# Charge and shape at the surface of a UPF0235 protein

How can a small helical protein grip a surface where charged and greasy groups sit side by side? Charged side chains give up favorable contact with water on entering an interface, while nonpolar ones need a close fit. The UPF0235 protein ENS97_04660 from Limisphaerales poses this problem for an 81-residue minibinder. Every structure and binding effect described here is computed, not measured.

Target sequence: MRPTGQASKSQPPLPPFIHSHPEGVLLNIKVQPRASRCGIDGVLGEELKIRVTAPPVDSAANQAVVELLSDYLDCPKNALAILRGQTAKHKVILVRGHSVSEVWNHLKAVL

Starting binder: SGDTPEERRARARARRLIRWAQELAADLDDGSPRIRREARQMHHLLLKGLRRARRVESYSPEEVARMRRFNRMLRRYLREQ

Computed backbone of the complex, before any changes:
């Protein structure tokens, strides 16, 4: 996607899936369950698409998401919370105690 | 003498990365864009794991050696693509 209207600033615009939050950073993600390997697939619309091997049910997929993000963001699992979408593929994740630039630096290295 | 929570987390991450890298290695001859993306991501994660291993003195030398071998393999694959 090409930047529009906001590209006049000295920094590239942040992708649409990442937002600042008083407690840290919000990530809008879409989860693809039952994948052969876990990983980050890229940006799809306004969401970060991620793959997990866990089935699409309840706590197994959620645990896989938290574990994957903990590894990719190099943060402890207890810094991660699922704020929305506990039972849905579209989830909002809070990354506590980290800045947008810190989280974005980790993610852009793998996108 | 037990490990700190950070040390336990680092070793668990290393074991996961080694397992994932071994599984990915079986598919590297595919050469598809998806496999290349997975290789780039695994290479990045292995580099982070190796940096953490330098800070955690109780790391298994065997695990560090395996991470290094997978990292070299993935770096070579990515250069050839």
């Amino acid at each position: 996607m090409r930047p529009t209207g906001q590209a006049s600033k000295s920094q590239p615009p942040l992708p649409p899936f990442i937002h600042s939050h008083p407690e840290g950073v919000l990530l809008n993600i879409k989860v693809q369950p039952r994948a052969s390997r876990c990983g980050i697939d890229g940006v799809l619309g306004e969401e970060l698409k991620i793959r997990v091997t866990a089935p699409p049910v309840d706590s197994a997929a959620n645990q896989a998401v938290v574990e994957l993000l903990s590894d990719y963001l190099d943060c402890p699992k207890n810094a991660l919370a699922i704020l929305r979408g506990q039972t849905a593929k579209h989830k909002v994740i809070l990354v506590r105690g980290h800045s947008v630039s810190e989280v974005w630096n980790h993610l852009k290295a793998v996108l | 003498s037990g490990d700190t929570p950070e040390e336990r987390r680092a070793r668990a991450r290393a074991r996961r990365l080694i397992r994932w890298a071994q599984e990915l290695a079986a598919d590297l001859d595919d050469g598809s864009p998806r496999i290349r993306r997975e290789a780039r991501q695994m290479h990045h994660l292995l580099l982070k794991g190796l940096r953490r291993a330098r800070r955690v003195e109780s790391y298994s030398p065997e695990e560090v050696a395996r991470m290094r071998r997978f990292n070299r393999m993935l770096r070579r694959y990515l250069r050839e693509q």

Each design is built from, and compared with, the best one so far, called the parent sequence. Changes are always to the binder.

## 1. Arg37Gln/Leu45Lys

On the binder's second helix, Arg37 grazes target Asp41 and Leu45 rests on target Tyr72. How does Arg37Gln/Leu45Lys affect the bound state?

Prediction: It is destabilized, and the parent stays. Gln37 hydrogen-bonds to the backbone of Asp41, and Lys45 still lies against Tyr72. Putting a charge beside that aromatic ring may be costly, though the two changes cannot be separated.

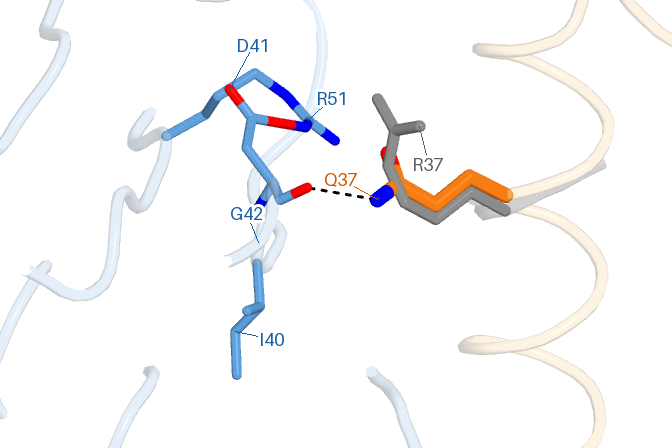
Arg37Gln near target Ile40, Asp41 and Arg51, with the old side chain gray, the new one orange and target residues blue. Only one of the repeated predictions is pictured each time, with dashes for its possible hydrogen bonds; a bond that most other predictions lack is treated as absent in the text.

## 2. Glu23Arg/Leu24His

On the first helix, Glu23 brushes target Arg37 and Leu24 packs against it. Does Glu23Arg/Leu24His give the target a stronger partner?

Prediction: No, a far weaker one, and the pair is dropped. No reliable binding arrangement emerges. Arg23 could repel the target's arginine, and His24 could remove its nonpolar support.

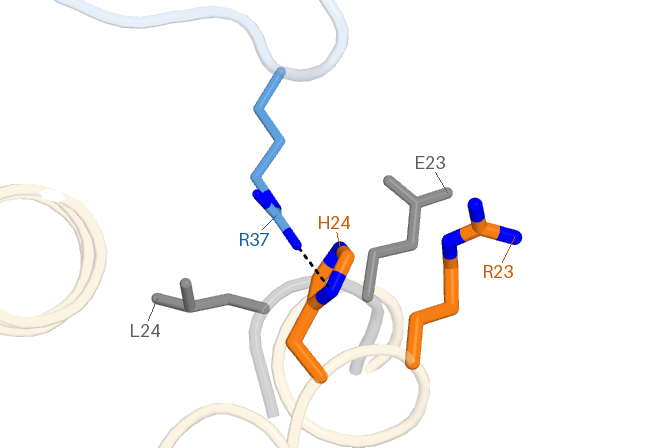
Glu23Arg and Leu24His beside target Arg37.

## 3. Arg13Leu

Arg13, on the first helix, forms salt bridges with target Asp71 and Asp74 and a hydrogen bond to the backbone of Ser70. Should I worry that Arg13Leu might harm binding?

Prediction: Yes, binding is expected to worsen, so arginine stays. Leucine still touches Asp71 but can make none of those polar bonds, which probably explains the loss. Binder Trp20 also loses contact with target Cys38.

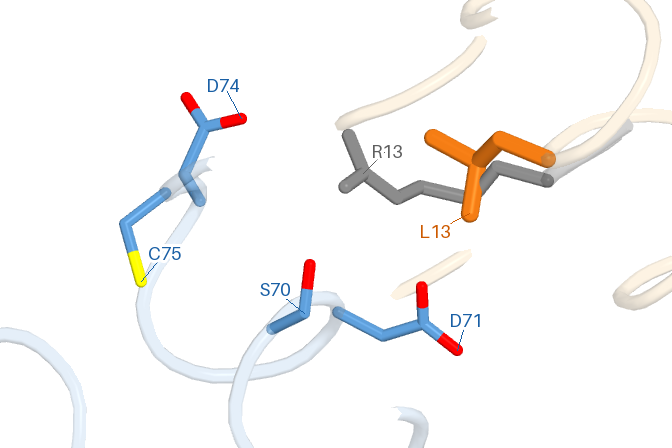
Arg13Leu with target Ser70, Asp71 and Asp74.

## 4. Glu38Asp/Lys48Glu

On the second helix, Glu38 forms a salt bridge with target Arg37, while Lys48 hydrogen-bonds to target His106 and the backbone of Tyr72. Is Glu38Asp/Lys48Glu affinity-enhancing, affinity-reducing or neutral?

Prediction: Strongly affinity-reducing, and the parent is kept. The complex cannot be modelled with confidence. The shorter Asp38 may struggle to reach the arginine, and Glu48 would bring negative charge near target Asp71 and Asp74.

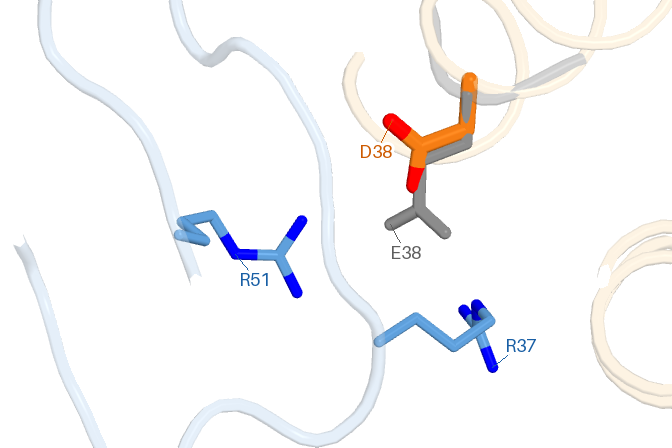
Glu38Asp, laid onto the parent's pose, with target Arg37 and Arg51.

## 5. Trp20Arg/Ser60Ala

Trp20, on the first helix, leans on target Cys38, and Ser60 sits in a loop with no lasting target contact. Does Trp20Arg/Ser60Ala damage the interface?

Prediction: No, binding likely benefits, and this becomes the parent sequence. Arg20 forms a salt bridge with target Asp71, while Ala60 stays clear of the target. Extra positive charge by the acidic helix is a plausible reason, although neither change is tested alone.

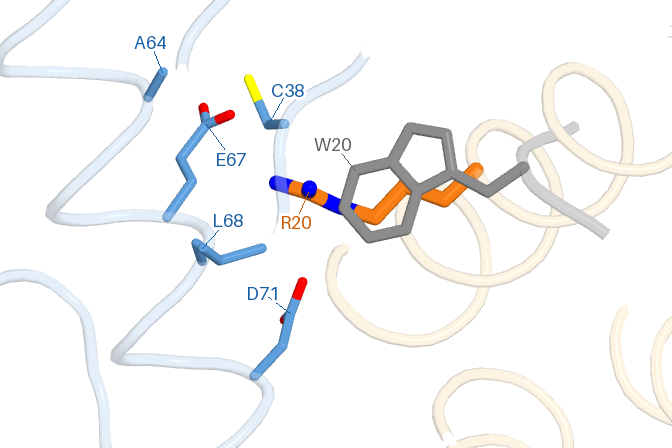
Trp20Arg with target Cys38, Glu67 and Asp71.

## 6. Gln41Trp

Gln41, on the second helix, hydrogen-bonds to target Tyr72 and the backbones of Ile40 and Val110. Does Gln41Trp push affinity up or down?

Prediction: Sharply down, so glutamine remains. Tryptophan presses against the same residues but loses the hydrogen bonds. Despite its greasy side chains, this spot seems to need a compact amide that can both donate and accept such bonds.

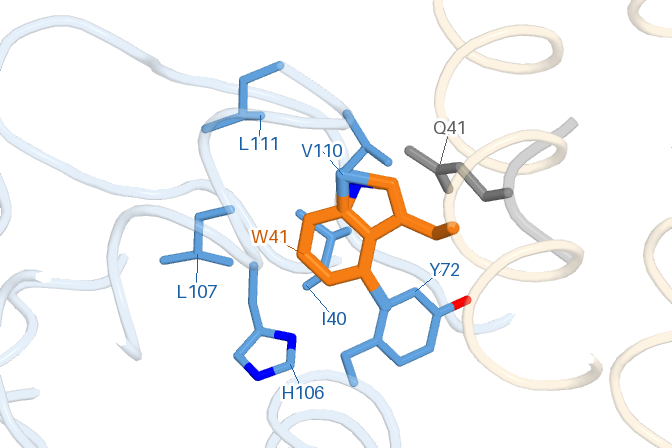
Gln41Trp among target Ile40, Tyr72 and Val110.

## 7. Lys48Met

Binder Lys48 hydrogen-bonds to target His106 and the backbone of Tyr72. What does Lys48Met do to the bound state?

Prediction: It is stabilized, and Met48 is carried forward. Methionine only skims target Asp71, Tyr72, Asp74 and His106. Elsewhere, binder Arg13 gains a hydrogen bond to the Ser70 backbone, and binder Gln41 settles against Ile40. Lysine's hydrogen bonds may not have repaid the cost of partly shielding its charge from water.

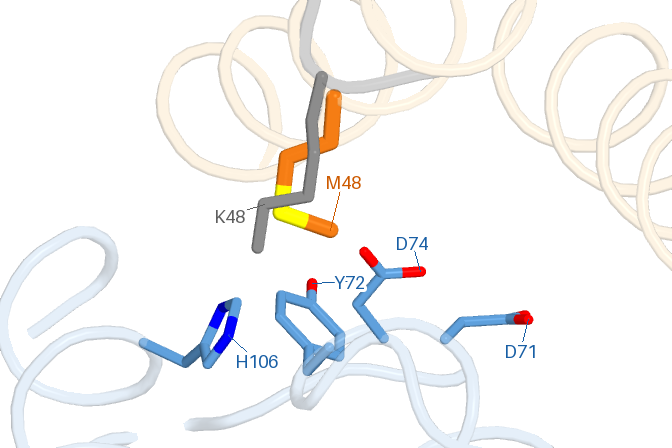
Lys48Met with target Asp71, Tyr72, Asp74 and His106.

## 8. Arg69Glu/Arg75Glu

Arg69 and Arg75 lie on the third helix, and neither has a steady hold on the target. Does Arg69Glu/Arg75Glu make a stronger partner?

Prediction: No, a roughly equivalent one, and the parent stands. The glutamates make no regular contact either, so the reversed charges are probably too remote to matter.

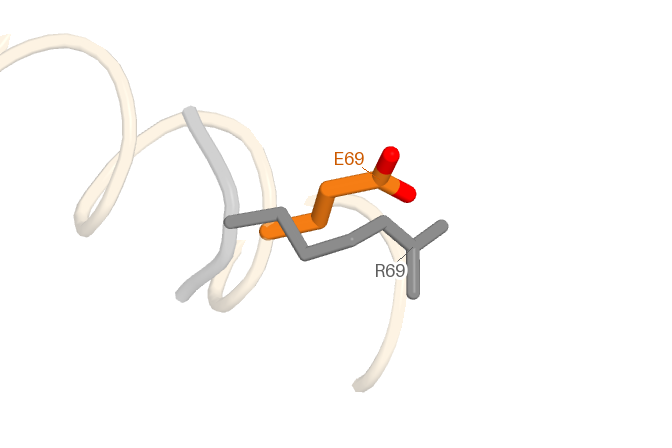
Arg69Glu, with no target residue close enough to draw.

## 9. Arg34Tyr/Gln41Leu

On the second helix, Arg34 sits near the like charge of target Arg37, and Gln41 packs and hydrogen-bonds among target Ile40, Tyr72 and Val110. Is Arg34Tyr/Gln41Leu a threat to binding?

Prediction: Yes, binding is expected to be far worse, and the pair is discarded. The model finds no convincing way to dock the binder. Leucine cannot supply glutamine's hydrogen bonds, which fits the tryptophan result, but Tyr34 may also contribute.

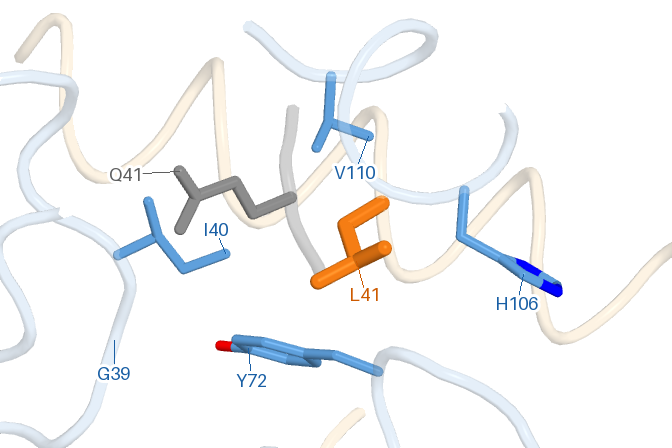
Gln41Leu with target Ile40, Tyr72 and Val110.

## 10. Arg37Asn

In the current parent, binder Arg37 forms a salt bridge with target Asp41. Does Arg37Asn count as affinity-enhancing, affinity-reducing or neutral?

Prediction: Affinity-enhancing, and it joins the parent sequence. Asn37 makes no persistent contact, but binder Arg34 takes over the bridge to Asp41, while binder Gln41 loses its packing on target Ile40. Less crowding of positive charges may help, though the contacts offer no clear explanation.

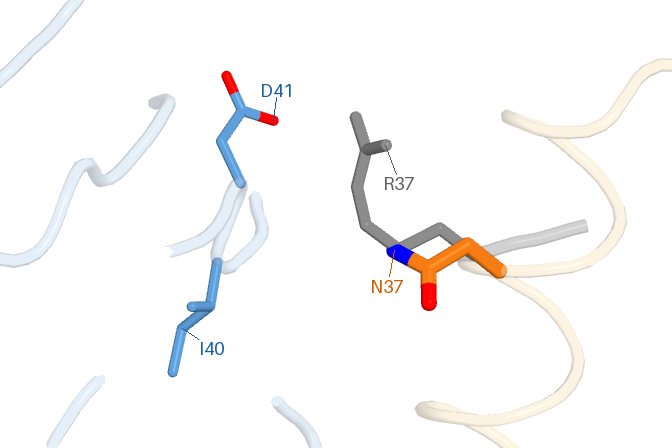
Arg37Asn near target Ile40 and Asp41.

## 11. Glu23Asp

Binder Glu23 makes only glancing contact with target Arg37. Does Glu23Asp damage the interface?

Prediction: No, binding likely holds about level, and the parent is unchanged. Asp23 lies against the arginine and forms a salt bridge. That may add little because the binder's Asp27 and Glu38 already offer it negative charge.

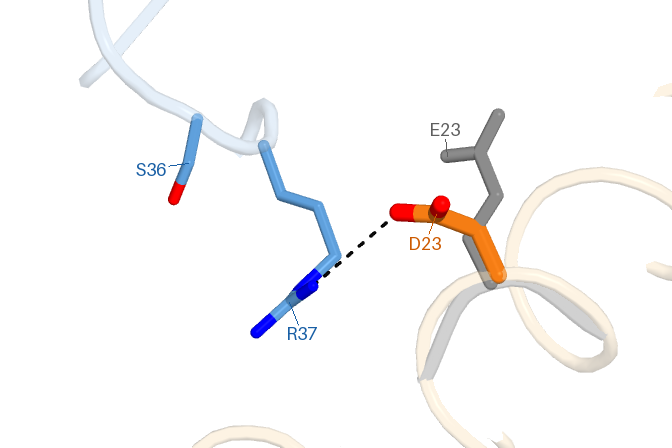
Glu23Asp beside target Ser36 and Arg37.

## 12. Arg75Glu

Arg75, on the third helix, has no regular partner on the target. Which way does Arg75Glu alone push affinity?

Prediction: Neither way, it seems, so it is not adopted. Glu75 also stays off the target. Binder Gln41 regains its packing on target Ile40, with no evident benefit.

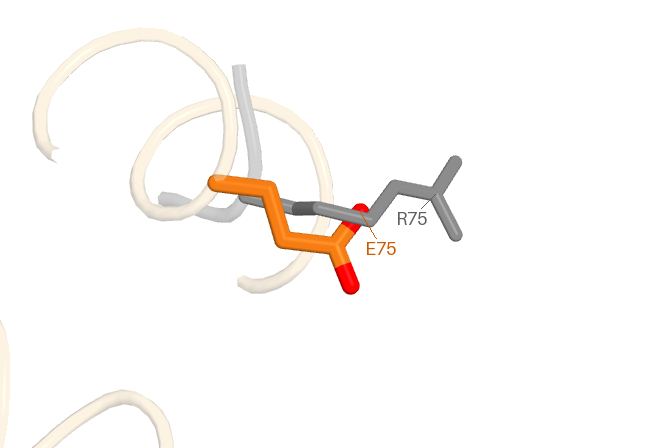
Arg75Glu, with no target residue near enough to show.

## 13. Arg40Asp/Leu45Met

On the second helix, Arg40 hydrogen-bonds to the backbones of target Ala109 and Val110, and Leu45 sits against target Tyr72. How does the bound state respond to Arg40Asp/Leu45Met?

Prediction: It is greatly destabilized, and the parent is retained. No trustworthy complex appears. Arg40 meets the end of a target helix, where exposed carbonyl oxygens favor a positive hydrogen-bond donor and would repel aspartate. That is the likelier cause, but a poorer fit of Met45 is also possible.

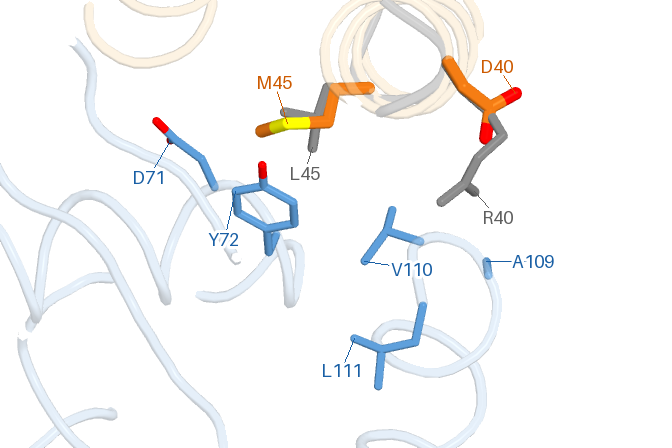
Arg40Asp and Leu45Met, laid onto the parent's pose, with target Tyr72, Ala109 and Val110.

## 14. Arg69Glu

Arg69, on the third helix, makes no sustained contact with the target. Does Arg69Glu alone offer the target a stronger partner?

Prediction: No, a comparable one, so the parent stays. Glu69 is likewise out of contact. The bridge from binder Arg34 to target Asp41 disappears, suggesting that it is dispensable.

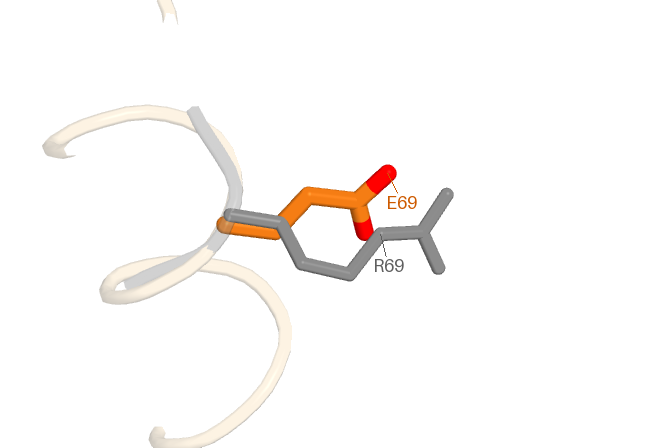
Arg69Glu, with no target residue within drawing range.

## 15. Val56Leu

Val56, late in the second helix, does not consistently touch the target. Should I be concerned about Val56Leu?

Prediction: No, it seems to leave binding alone, and valine is kept. Leucine does not engage the target either. Binder Glu38 gains contact with target Arg51, and binder Arg13 loses hydrogen bonds to target Ser70 and the Cys75 backbone, with little net effect.

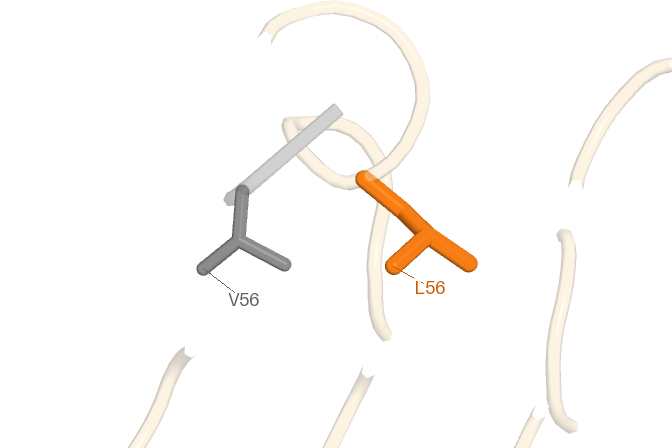
Val56Leu, with no target residue close enough to appear.

## 16. Glu38Arg

Binder Glu38 forms a salt bridge with target Arg37. Is Glu38Arg best classed as affinity-enhancing, affinity-reducing or neutral?

Prediction: Strongly affinity-reducing, so glutamate stays. The binder no longer has a credible modelled position on the target. This single change turns an attractive pair into neighboring positive charges, making repulsion the likely cause.

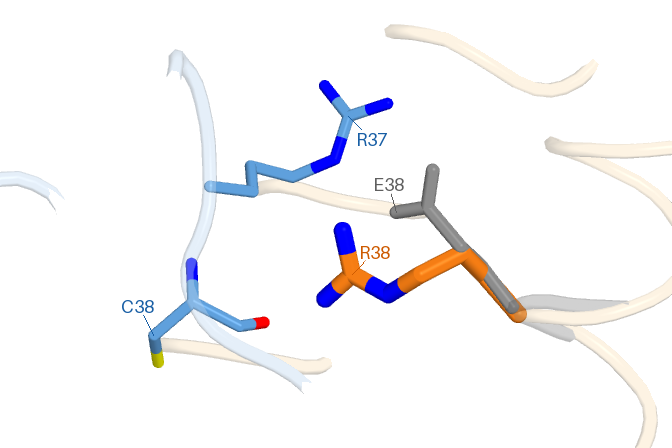
Glu38Arg, laid onto the parent's pose, with target Arg37 and Cys38.

## 17. Glu23Asp/Met48Ile

Binder Glu23 just reaches target Arg37, and Met48 now rests on target Asp74. Does Glu23Asp/Met48Ile harm the interface?

Prediction: No, binding likely benefits, and both changes are kept. Asp23 bridges to Arg37, Ile48 rests on Asp74, and binder Leu45 gains contact with target Asp71. Binder Arg20 loses its bridge to Asp71, and Arg13 its hydrogen bonds to target Ser70 and Cys75. Glu23Asp alone is neutral in this same parent, which points to Ile48, by itself or together with Asp23. Its stiffer, branched side chain may fit more snugly.

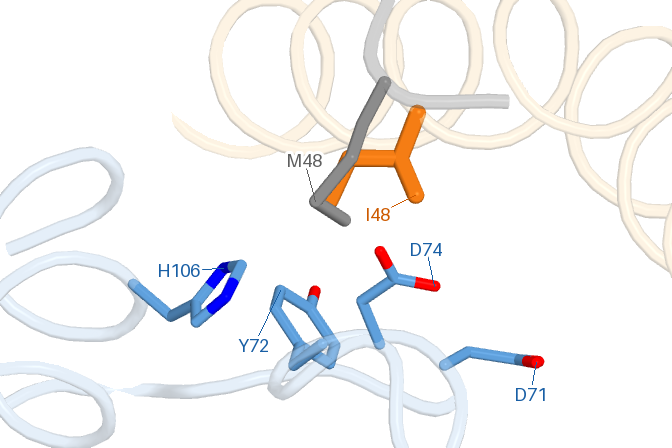
Met48Ile with target Asp71, Tyr72, Asp74 and His106.

## What does this target want from a binder?

Design 17 is the best overall, with a confidently modelled interface and predicted binding far better than the starting binder's. It carries Trp20Arg/Glu23Asp/Arg37Asn/Lys48Ile/Ser60Ala.

Final binder: SGDTPEERRARARARRLIRRAQDLAADLDDGSPRIRNEARQMHHLLLIGLRRARRVESYAPEEVARMRRFNRMLRRYLREQ

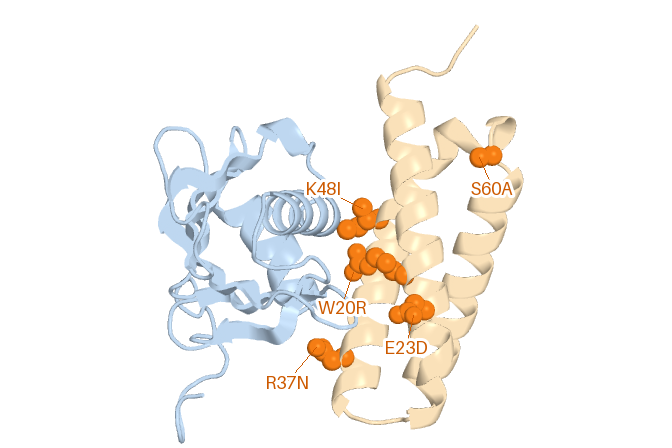
The final complex, with the target pale blue, the binder pale orange and side chains that differ from the start as orange spheres.

The predictions favor matching charge patch by patch. Binder Arg13, Arg16 and Arg52 meet the acidic run of target Glu67, Asp71 and Asp74, and Arg20 lies nearby against target Cys38. Target Arg37 is best surrounded by acids, as with binder Asp23, Asp27 and especially Glu38, with Leu24 alongside.

In the center, they favor the binder's Gln41 amide bonding to target Tyr72 and the Ile40 backbone, and its Arg40 donating hydrogen bonds to the backbones of target Ala109 and Val110. Binder His44 and Leu45 supply packing, although several of these positions are tested only in pairs or not at all. Binder position 48 prefers a nonpolar side chain, and position 37 does better with asparagine than with arginine. Binder positions 56, 69 and 75 tolerate the changes tried.

The predictions argue against placing positive charge opposite target Arg37, stripping the charge from binder Arg13, or trading the hydrogen bonds of binder Gln41 for greasy bulk.